# A nanobody against the small subunit of acetolactate synthase 2

The surface covered by this nanobody was a set of β-strands and adjoining loops on the small subunit of acetolactate synthase 2, from Gammaproteobacteria. Every structure and outcome here was computed, and none rests on a binding measurement.

Target sequence: MMQHQLSIRAQSRPEMLERVLRVVRHRGFQVSSMHMVSALNTDNITIELTVTSQRPVSLLSSQLSKLMGVSCVEIQQ

Starting nanobody: QVQLVESGGGLVQAGDSLRLSCAASGLTSSIYQLGWFRQAPGREREFVASIFLKDGETYGTDSVKGRFAISRDNAKNTMYLQMNSLKPEDTAVYYCAASERKFSVLIYDYWGQGTQVTVSS

This is the structural model for those sequences.
Amino acid sequence: MMQHQLSIRAQSRPEMLERVLRVVRHRGFQVSSMHMVSALNTDNITIELTVTSQRPVSLLSSQLSKLMGVSCVEIQQ
Amino acid sequence: QVQLVESGGGLVQAGDSLRLSCAASGLTSSIYQLGWFRQAPGREREFVASIFLKDGETYGTDSVKGRFAISRDNAKNTMYLQMNSLKPEDTAVYYCAASERKFSVLIYDYWGQGTQVTVSS
């Protein structure tokens, strides 16, 4: 079981966190911690996730990057 | 060598304002973000606010939103934290930090030594 940290920049929308977490669950990743931080002057947020899985994290980052309103996904190594 | 030196801390009364400065030197092109953290006695260090160097976008926690503002003077390589309407719960050591992470708001690679802010009631 590998642990990974991801940082996701996205638009601040009511459904954004739910959509992100749905992809994480659907791809077989378990969230061990989550932090969401809002931009002060724009509609952006960051979602900072720590996830665990036996699956490659690149699968998750690829799918998250396809979500409407997600602009960036960075895997923290 | 990245070096970060905080200044401007002190003892103030609740409701006062205070401006912290972070003198940053040795910043390389791999530094994407500068930020402020704080740590109160017996508590974990917490994120306060940050500014991305390329586009100037800023992030901050809910507890300081509307009261604190982060800014940067590129000519002086100095980042500021303007703290208004200070409360006793803002009492902490404040740290300046720099990040090589391109998009992360919470992961920082270089740290200053800290400056004490004390807010009395």

Residues are numbered sequentially along each chain, without an antibody numbering scheme. Each variant was made from the best design so far, called the reference, and compared with it. All changes were in the binder.

## CDR3 and CDR2 across the strands

The first variant changed Leu106 to His in CDR3, where leucine had packed against the target's His35, Val37 and Glu48. It was predicted to come out behind the reference. No reliable bound structure emerged, but a polar ring may have been a poor substitute for leucine beside the nonpolar Val37.

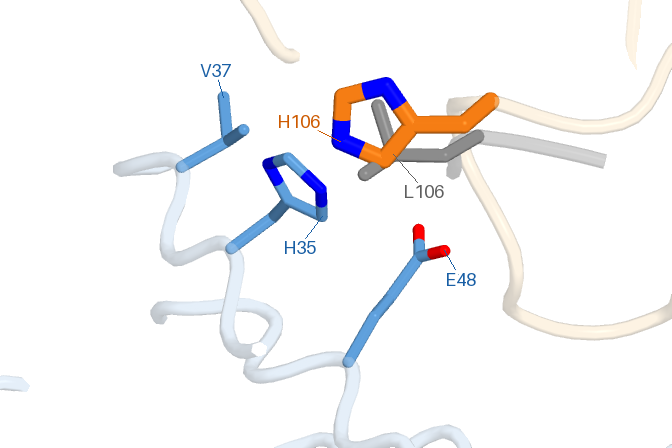
Leu106 to His near the target's His35, Val37 and Glu48, with the old side chain gray, the new one orange and target residues blue. Here and below, any dashes link polar atoms that lie close in one sampled model; some don't hold up in repeat predictions, and the text doesn't count them.

Phe103 to Trp enlarged a CDR3 ring that lay on the target's Cys72 and Glu74, with a backbone hydrogen bond to the latter. The change was neutral for predicted binding and was not kept. Tryptophan also reached the target's Arg9, but the binder's Arg101 and Ile107 each lost a contact, perhaps cancelling any benefit.

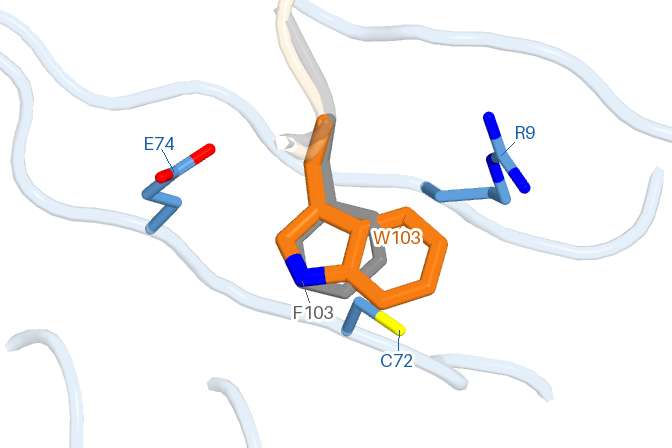
Phe103 to Trp beside the target's Arg9, Cys72 and Glu74.

Glu57 to Ser shortened a CDR2 residue that formed a salt bridge with the target's Arg9, hydrogen-bonded to Thr42 and Asn44, and packed on Ala39. Predicted binding trailed that of the reference. Serine only grazed the target's Asn41, apparently lacking the reach and charge to hold that polar network.

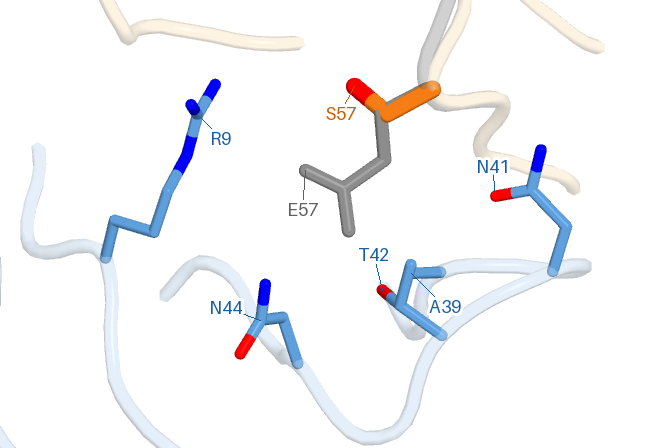
Glu57 to Ser among the target's Arg9, Ala39, Asn41, Thr42 and Asn44.

Tyr59 to Arg was paired with Leu106 to Tyr. Tyr59 had covered the target's Val37, Ser38, Ala39, Ile45 and Thr46, while Leu106 met Val37 and its neighbors. The variant came out far behind in the predictions, with no dependable pose. A positive charge near the target's Arg9 or excess bulk at 106 could each have been responsible.

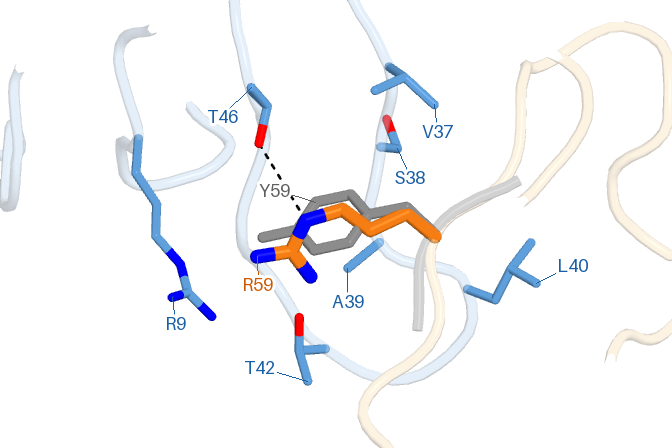
Tyr59 to Arg with the target's Arg9, Val37 to Leu40, Thr42 and Thr46.

## The loop around the target's Leu40 and the neighboring strands

Asp55 to Glu came with Thr58 to Val. Asp55 had formed a salt bridge with the target's Arg9, and Thr58 had packed on Leu40 and hydrogen-bonded to it, backbone to backbone. The pair was a predicted upgrade and became the reference. Val58 kept those contacts and added packing and a backbone hydrogen bond to the target's Asn41. Glu55 made no stable contact, the binder's Gly60 lost its bond to the target's Ser38, and Ile107 left the target's Gln5. A closer fit to the loop may have outweighed these losses, though neither change was tested alone.

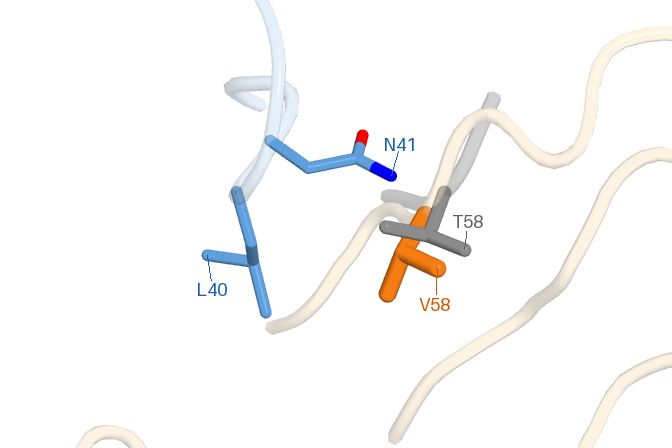
Thr58 to Val against the target's Leu40 and Asn41.

Tyr59 to Trp replaced a ring that, in the new reference, hydrogen-bonded to the target's Arg9 and Thr46 and rested on Val37 to Ala39. Modelled binding fell short of the reference. Tryptophan touched more of the target but made neither hydrogen bond, and the binder's Glu57 and Val105 each lost some packing. Extra surface seemed not to replace tyrosine's hydroxyl and fit.

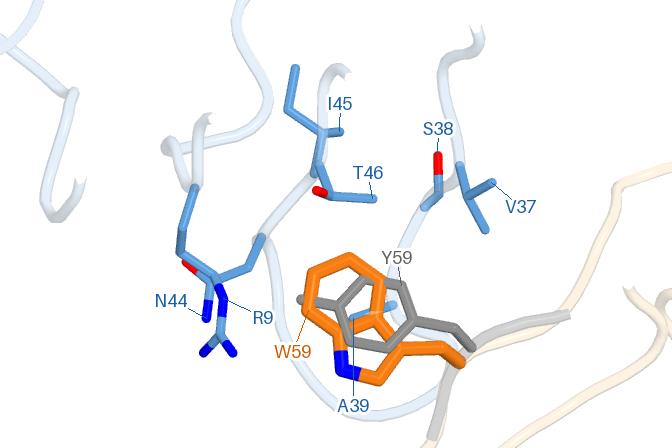
Tyr59 to Trp with the target's Arg9, Val37 to Ala39 and Asn44 to Thr46.

Tyr59 to Phe removed that hydroxyl, and the accompanying Phe103 to Pro replaced a residue whose backbone now bonded to the target's Arg9 and Glu74. This variant was predicted to fall behind the reference. Phe59 still packed and Pro103 reached the target's Ser7 and Ile8, but both positions lost their hydrogen bonds, and nearby contacts shifted. Proline has no backbone NH to donate, so either change could plausibly have contributed.

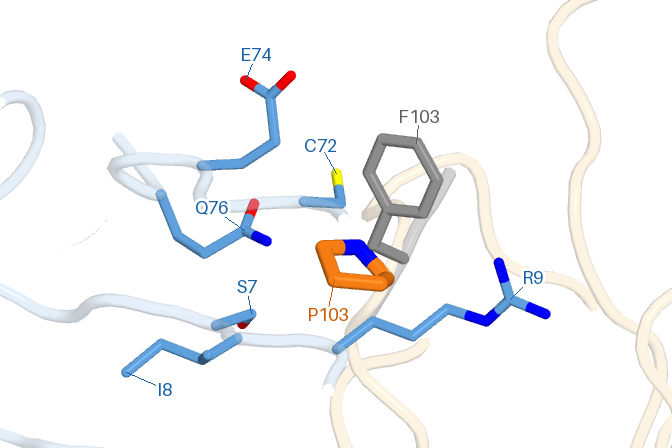
Phe103 to Pro with the target's Ser7, Ile8, Arg9, Cys72, Glu74 and Gln76.

Val58 to Thr restored the original residue against the target's Leu40 and Asn41, while Lys102 to Arg altered one that only brushed Arg9 and Glu74. The pair was computed to be neutral and was not adopted. Thr58 kept both backbone bonds but lost packing on Asn41, the binder's Gly60 regained its bond, and Arg102 stayed peripheral. This cautioned against crediting the earlier gain to valine alone.

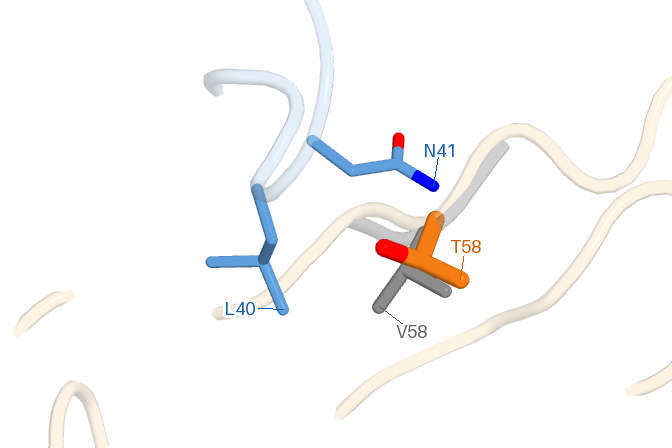
Val58 to Thr beside the target's Leu40 and Asn41.

Tyr59 to Ala, made with Lys102 to Leu, removed the ring over the target's Val37 to Ala39 along with a lightly engaged charge. Predicted binding trailed the reference by a wide margin, and no convincing complex formed. Losing tyrosine's packing and hydrogen bonds was the likelier cause, although the changes were not separated.

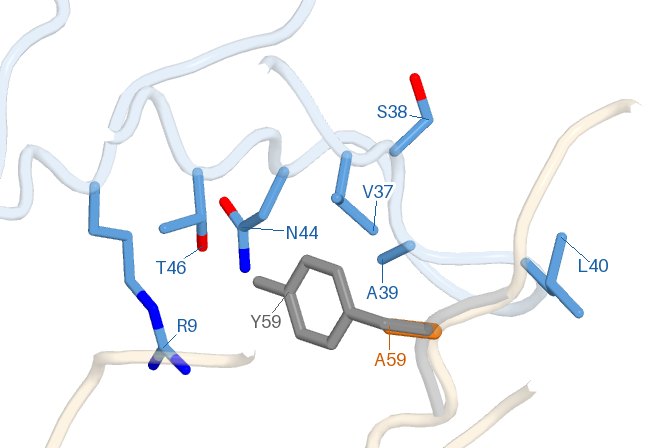
Tyr59 to Ala with the target's Arg9, Val37 to Leu40, Asn44 and Thr46.

## Around the target's Glu48 and Arg9

Val105 to Ala trimmed a CDR3 residue that packed on the target's Val37 and Thr46 and bonded through its backbone to Glu48. The model placed this variant behind the reference. Alanine made only glancing contact with Thr46 and Glu48, suggesting that valine's branches both filled the space and positioned the backbone.

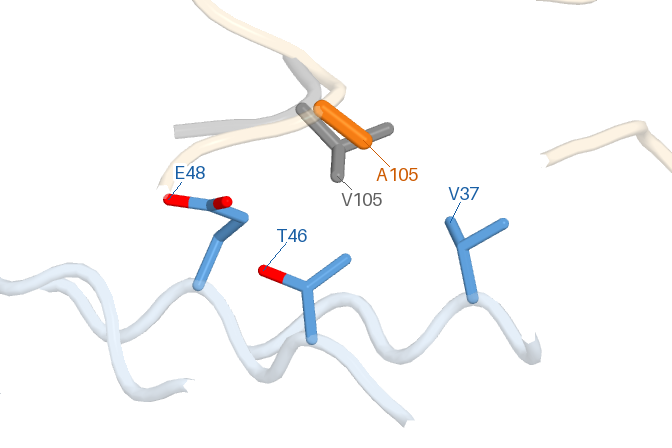
Val105 to Ala over the target's Val37, Thr46 and Glu48.

Glu57 to Gln removed the charge facing the target's Arg9, while Val105 to Ile added a carbon against Val37 and Thr46. Together they were a large downgrade to predicted binding, leaving no trustworthy pose. The lost salt bridge would fit the earlier serine result, but crowding at 105 was also possible.

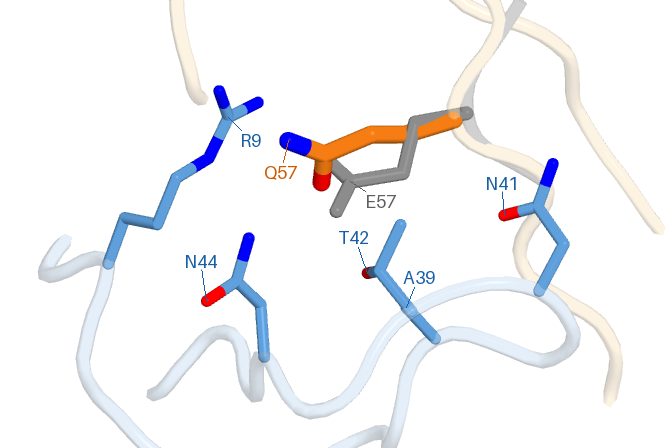
Glu57 to Gln among the target's Arg9, Ala39, Asn41, Thr42 and Asn44.

Ser104 to Asp replaced a hydroxyl that hydrogen-bonded to the target's Ser7 and Glu48. Computed binding lagged far behind the reference, and the binder found no reliable placement. Aspartate probably set one negative charge against another at Glu48 while removing a hydrogen bond donor.

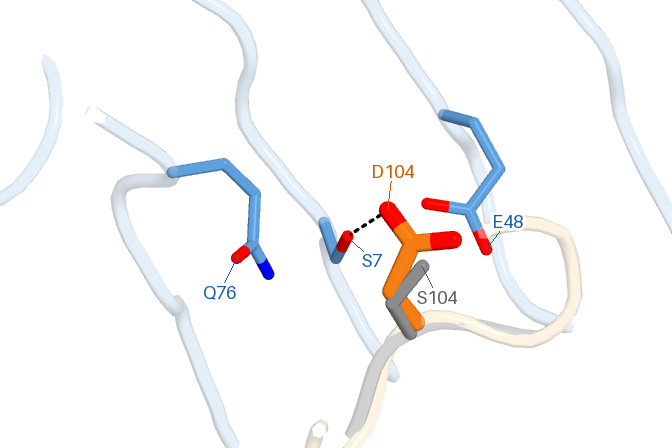
Ser104 to Asp near the target's Ser7, Glu48 and Gln76.

Phe52 to Leu changed a CDR2 residue that only skimmed the target's Arg9. The variant was predicted to rank below the reference. Leucine made similarly faint contact, so the contacts did not explain the loss.

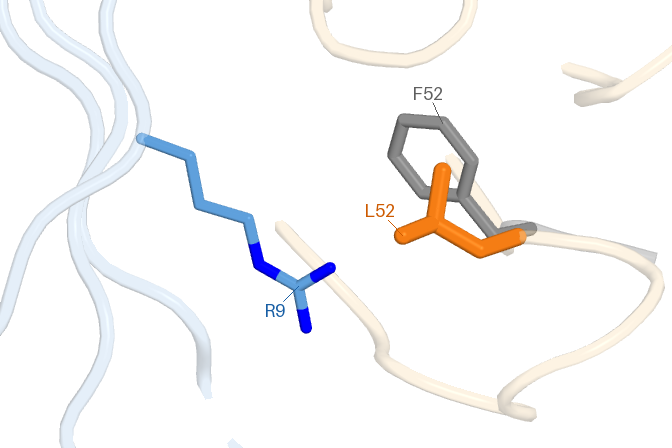
Phe52 to Leu near the target's Arg9.

## The CDR2 edge, the CDR3 patch and CDR1

Glu57 to Asp shortened the link to the target's Arg9, Thr42 and Asn44, and Val58 to Pro altered the residue against Leu40 and Asn41. The combination was a large predicted downgrade. Asp57 held no lasting contact, suggesting that charge without reach was insufficient. Pro58 kept its packing and its bond to Leu40, but both it and the binder's Gly56 lost backbone bonds to the target's Asn41, so either change may have mattered.

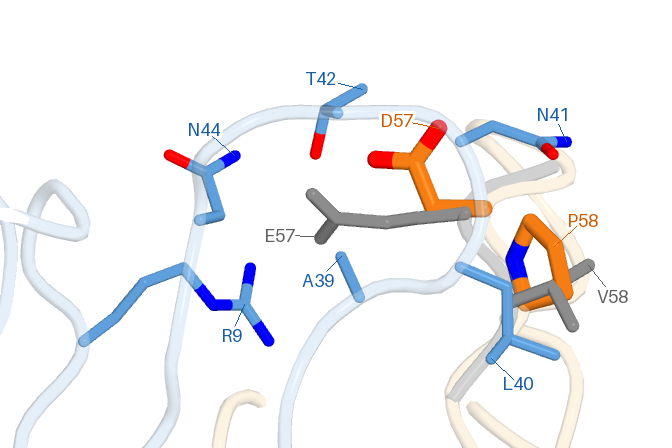
Val58 to Pro and Glu57 to Asp with the target's Arg9, Ala39 to Thr42 and Asn44.

Val58 to Glu and Val105 to Gly replaced two valines, one on the target's Leu40 and Asn41 and the other on Val37 and Thr46. Modelled binding fell far below the reference, with no credible pose. Glycine presumably deepened the loss seen with alanine at 105, and a charge beside Leu40 may have added to it.

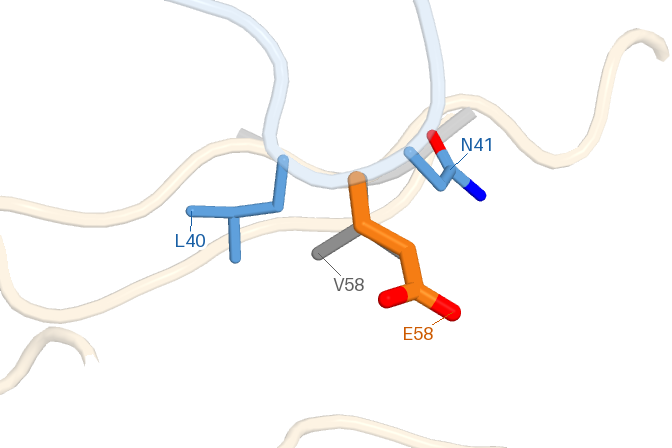
Val58 to Glu beside the target's Leu40 and Asn41.

Val58 to Ile was combined with Phe103 to Ile. Valine had lain against the target's Leu40 and Asn41, and phenylalanine against Cys72 and Glu74. The variant was predicted to come out ahead and became the reference. Ile58 retained valine's contacts, while Ile103 kept its backbone bonds and extended its packing to the target's Ser7, Ile8, Arg9 and Val73. A branched side chain may have settled between these strands better than a flat ring, though Ile58 could have shared the credit.

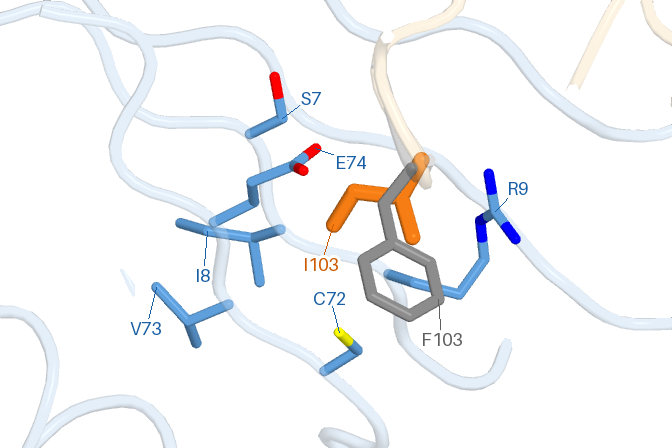
Phe103 to Ile against the target's Ser7 to Arg9 and Cys72 to Glu74.

Gln33 to Asn shortened a CDR1 residue with no persistent target contact. It proved an upgrade to predicted binding and was carried forward as the reference. Asparagine made no steady contact either, leaving the gain unexplained by the interface.

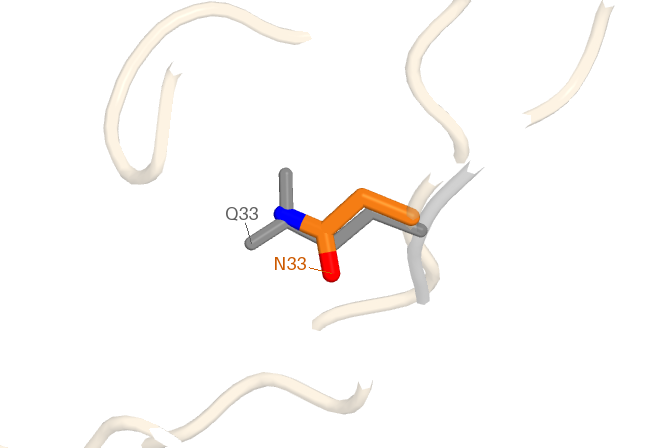
Gln33 to Asn, with no target residue close enough to be drawn.

Ile103 to Lys introduced a charge where isoleucine spanned the target's Ser7 to Arg9 and Cys72 to Glu74. Predicted binding trailed that of the reference. Lysine kept the backbone bonds but packed only on Cys72 and Glu74, and it brought a positive charge close to Arg9. Repulsion and reduced packing probably both counted.

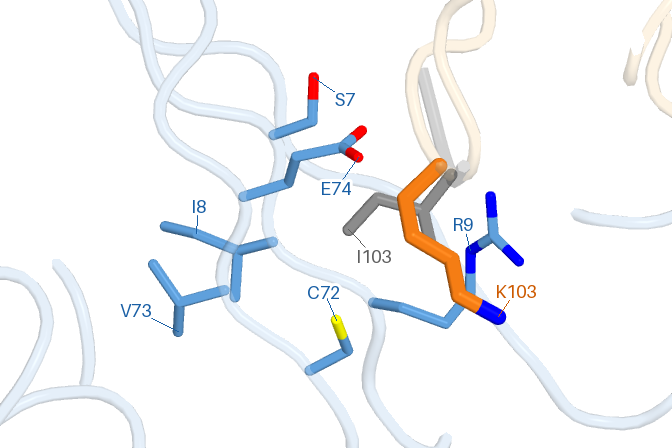
Ile103 to Lys against the target's Ser7 to Arg9 and Cys72 to Glu74.

Ile58 to Gly removed the side chain on the target's Leu40 and Asn41, and Ile103 to Arg replaced the one between Arg9 and Glu74. The variant was predicted to land far behind the reference and yielded no reliable complex. Arginine may have met the same repulsion as lysine, compounded by lost packing and a looser backbone at 58.

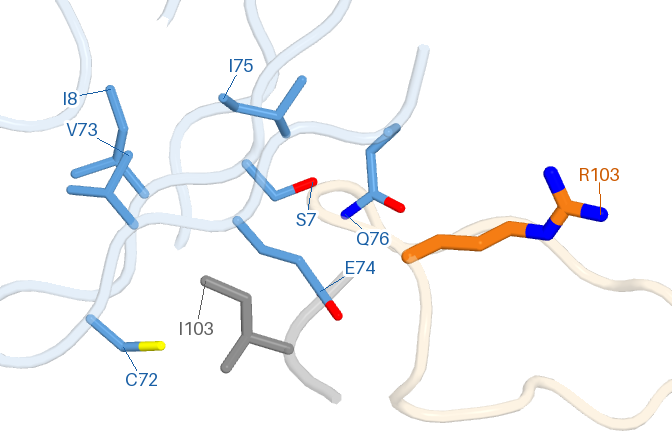
Ile103 to Arg, laid onto the earlier design's pose, with the target's Ser7, Ile8 and Cys72 to Gln76.

## What the target wants from a binder

The best design carried Gln33 to Asn, Asp55 to Glu, Thr58 to Ile and Phe103 to Ile. It was predicted to bind far better than the start, with a confidently modelled interface.

Final nanobody: QVQLVESGGGLVQAGDSLRLSCAASGLTSSIYNLGWFRQAPGREREFVASIFLKEGEIYGTDSVKGRFAISRDNAKNTMYLQMNSLKPEDTAVYYCAASERKISVLIYDYWGQGTQVTVSS

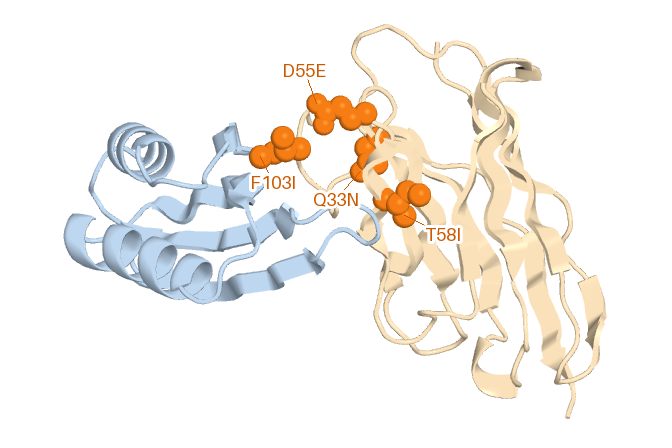
The final complex, with the target pale blue, the binder pale orange and side chains that differ from the start as orange spheres.

In CDR2, the predictions favored Glu57, long enough and charged to engage the target's Arg9, Thr42 and Asn44. They also favored a β-branched residue at 58 against the target's Leu40 and Asn41, and Tyr59 with both its ring and its hydroxyl. Phe52 and Asn33 were preferred despite little or no direct contact.

In CDR3, they favored Ile103 between the target's Arg9 and Cys72 strands, Ser104 as a small donor to the target's Glu48, and nonpolar packing from Val105 and Leu106.

The predictions argued against positive charge at 103, negative charge at 104, histidine at 106 and smaller side chains at 57 or 105. Proline at 58 or 103 was also suspect, since backbone hydrogen bonds helped anchor both loops, although it was only tried alongside other changes.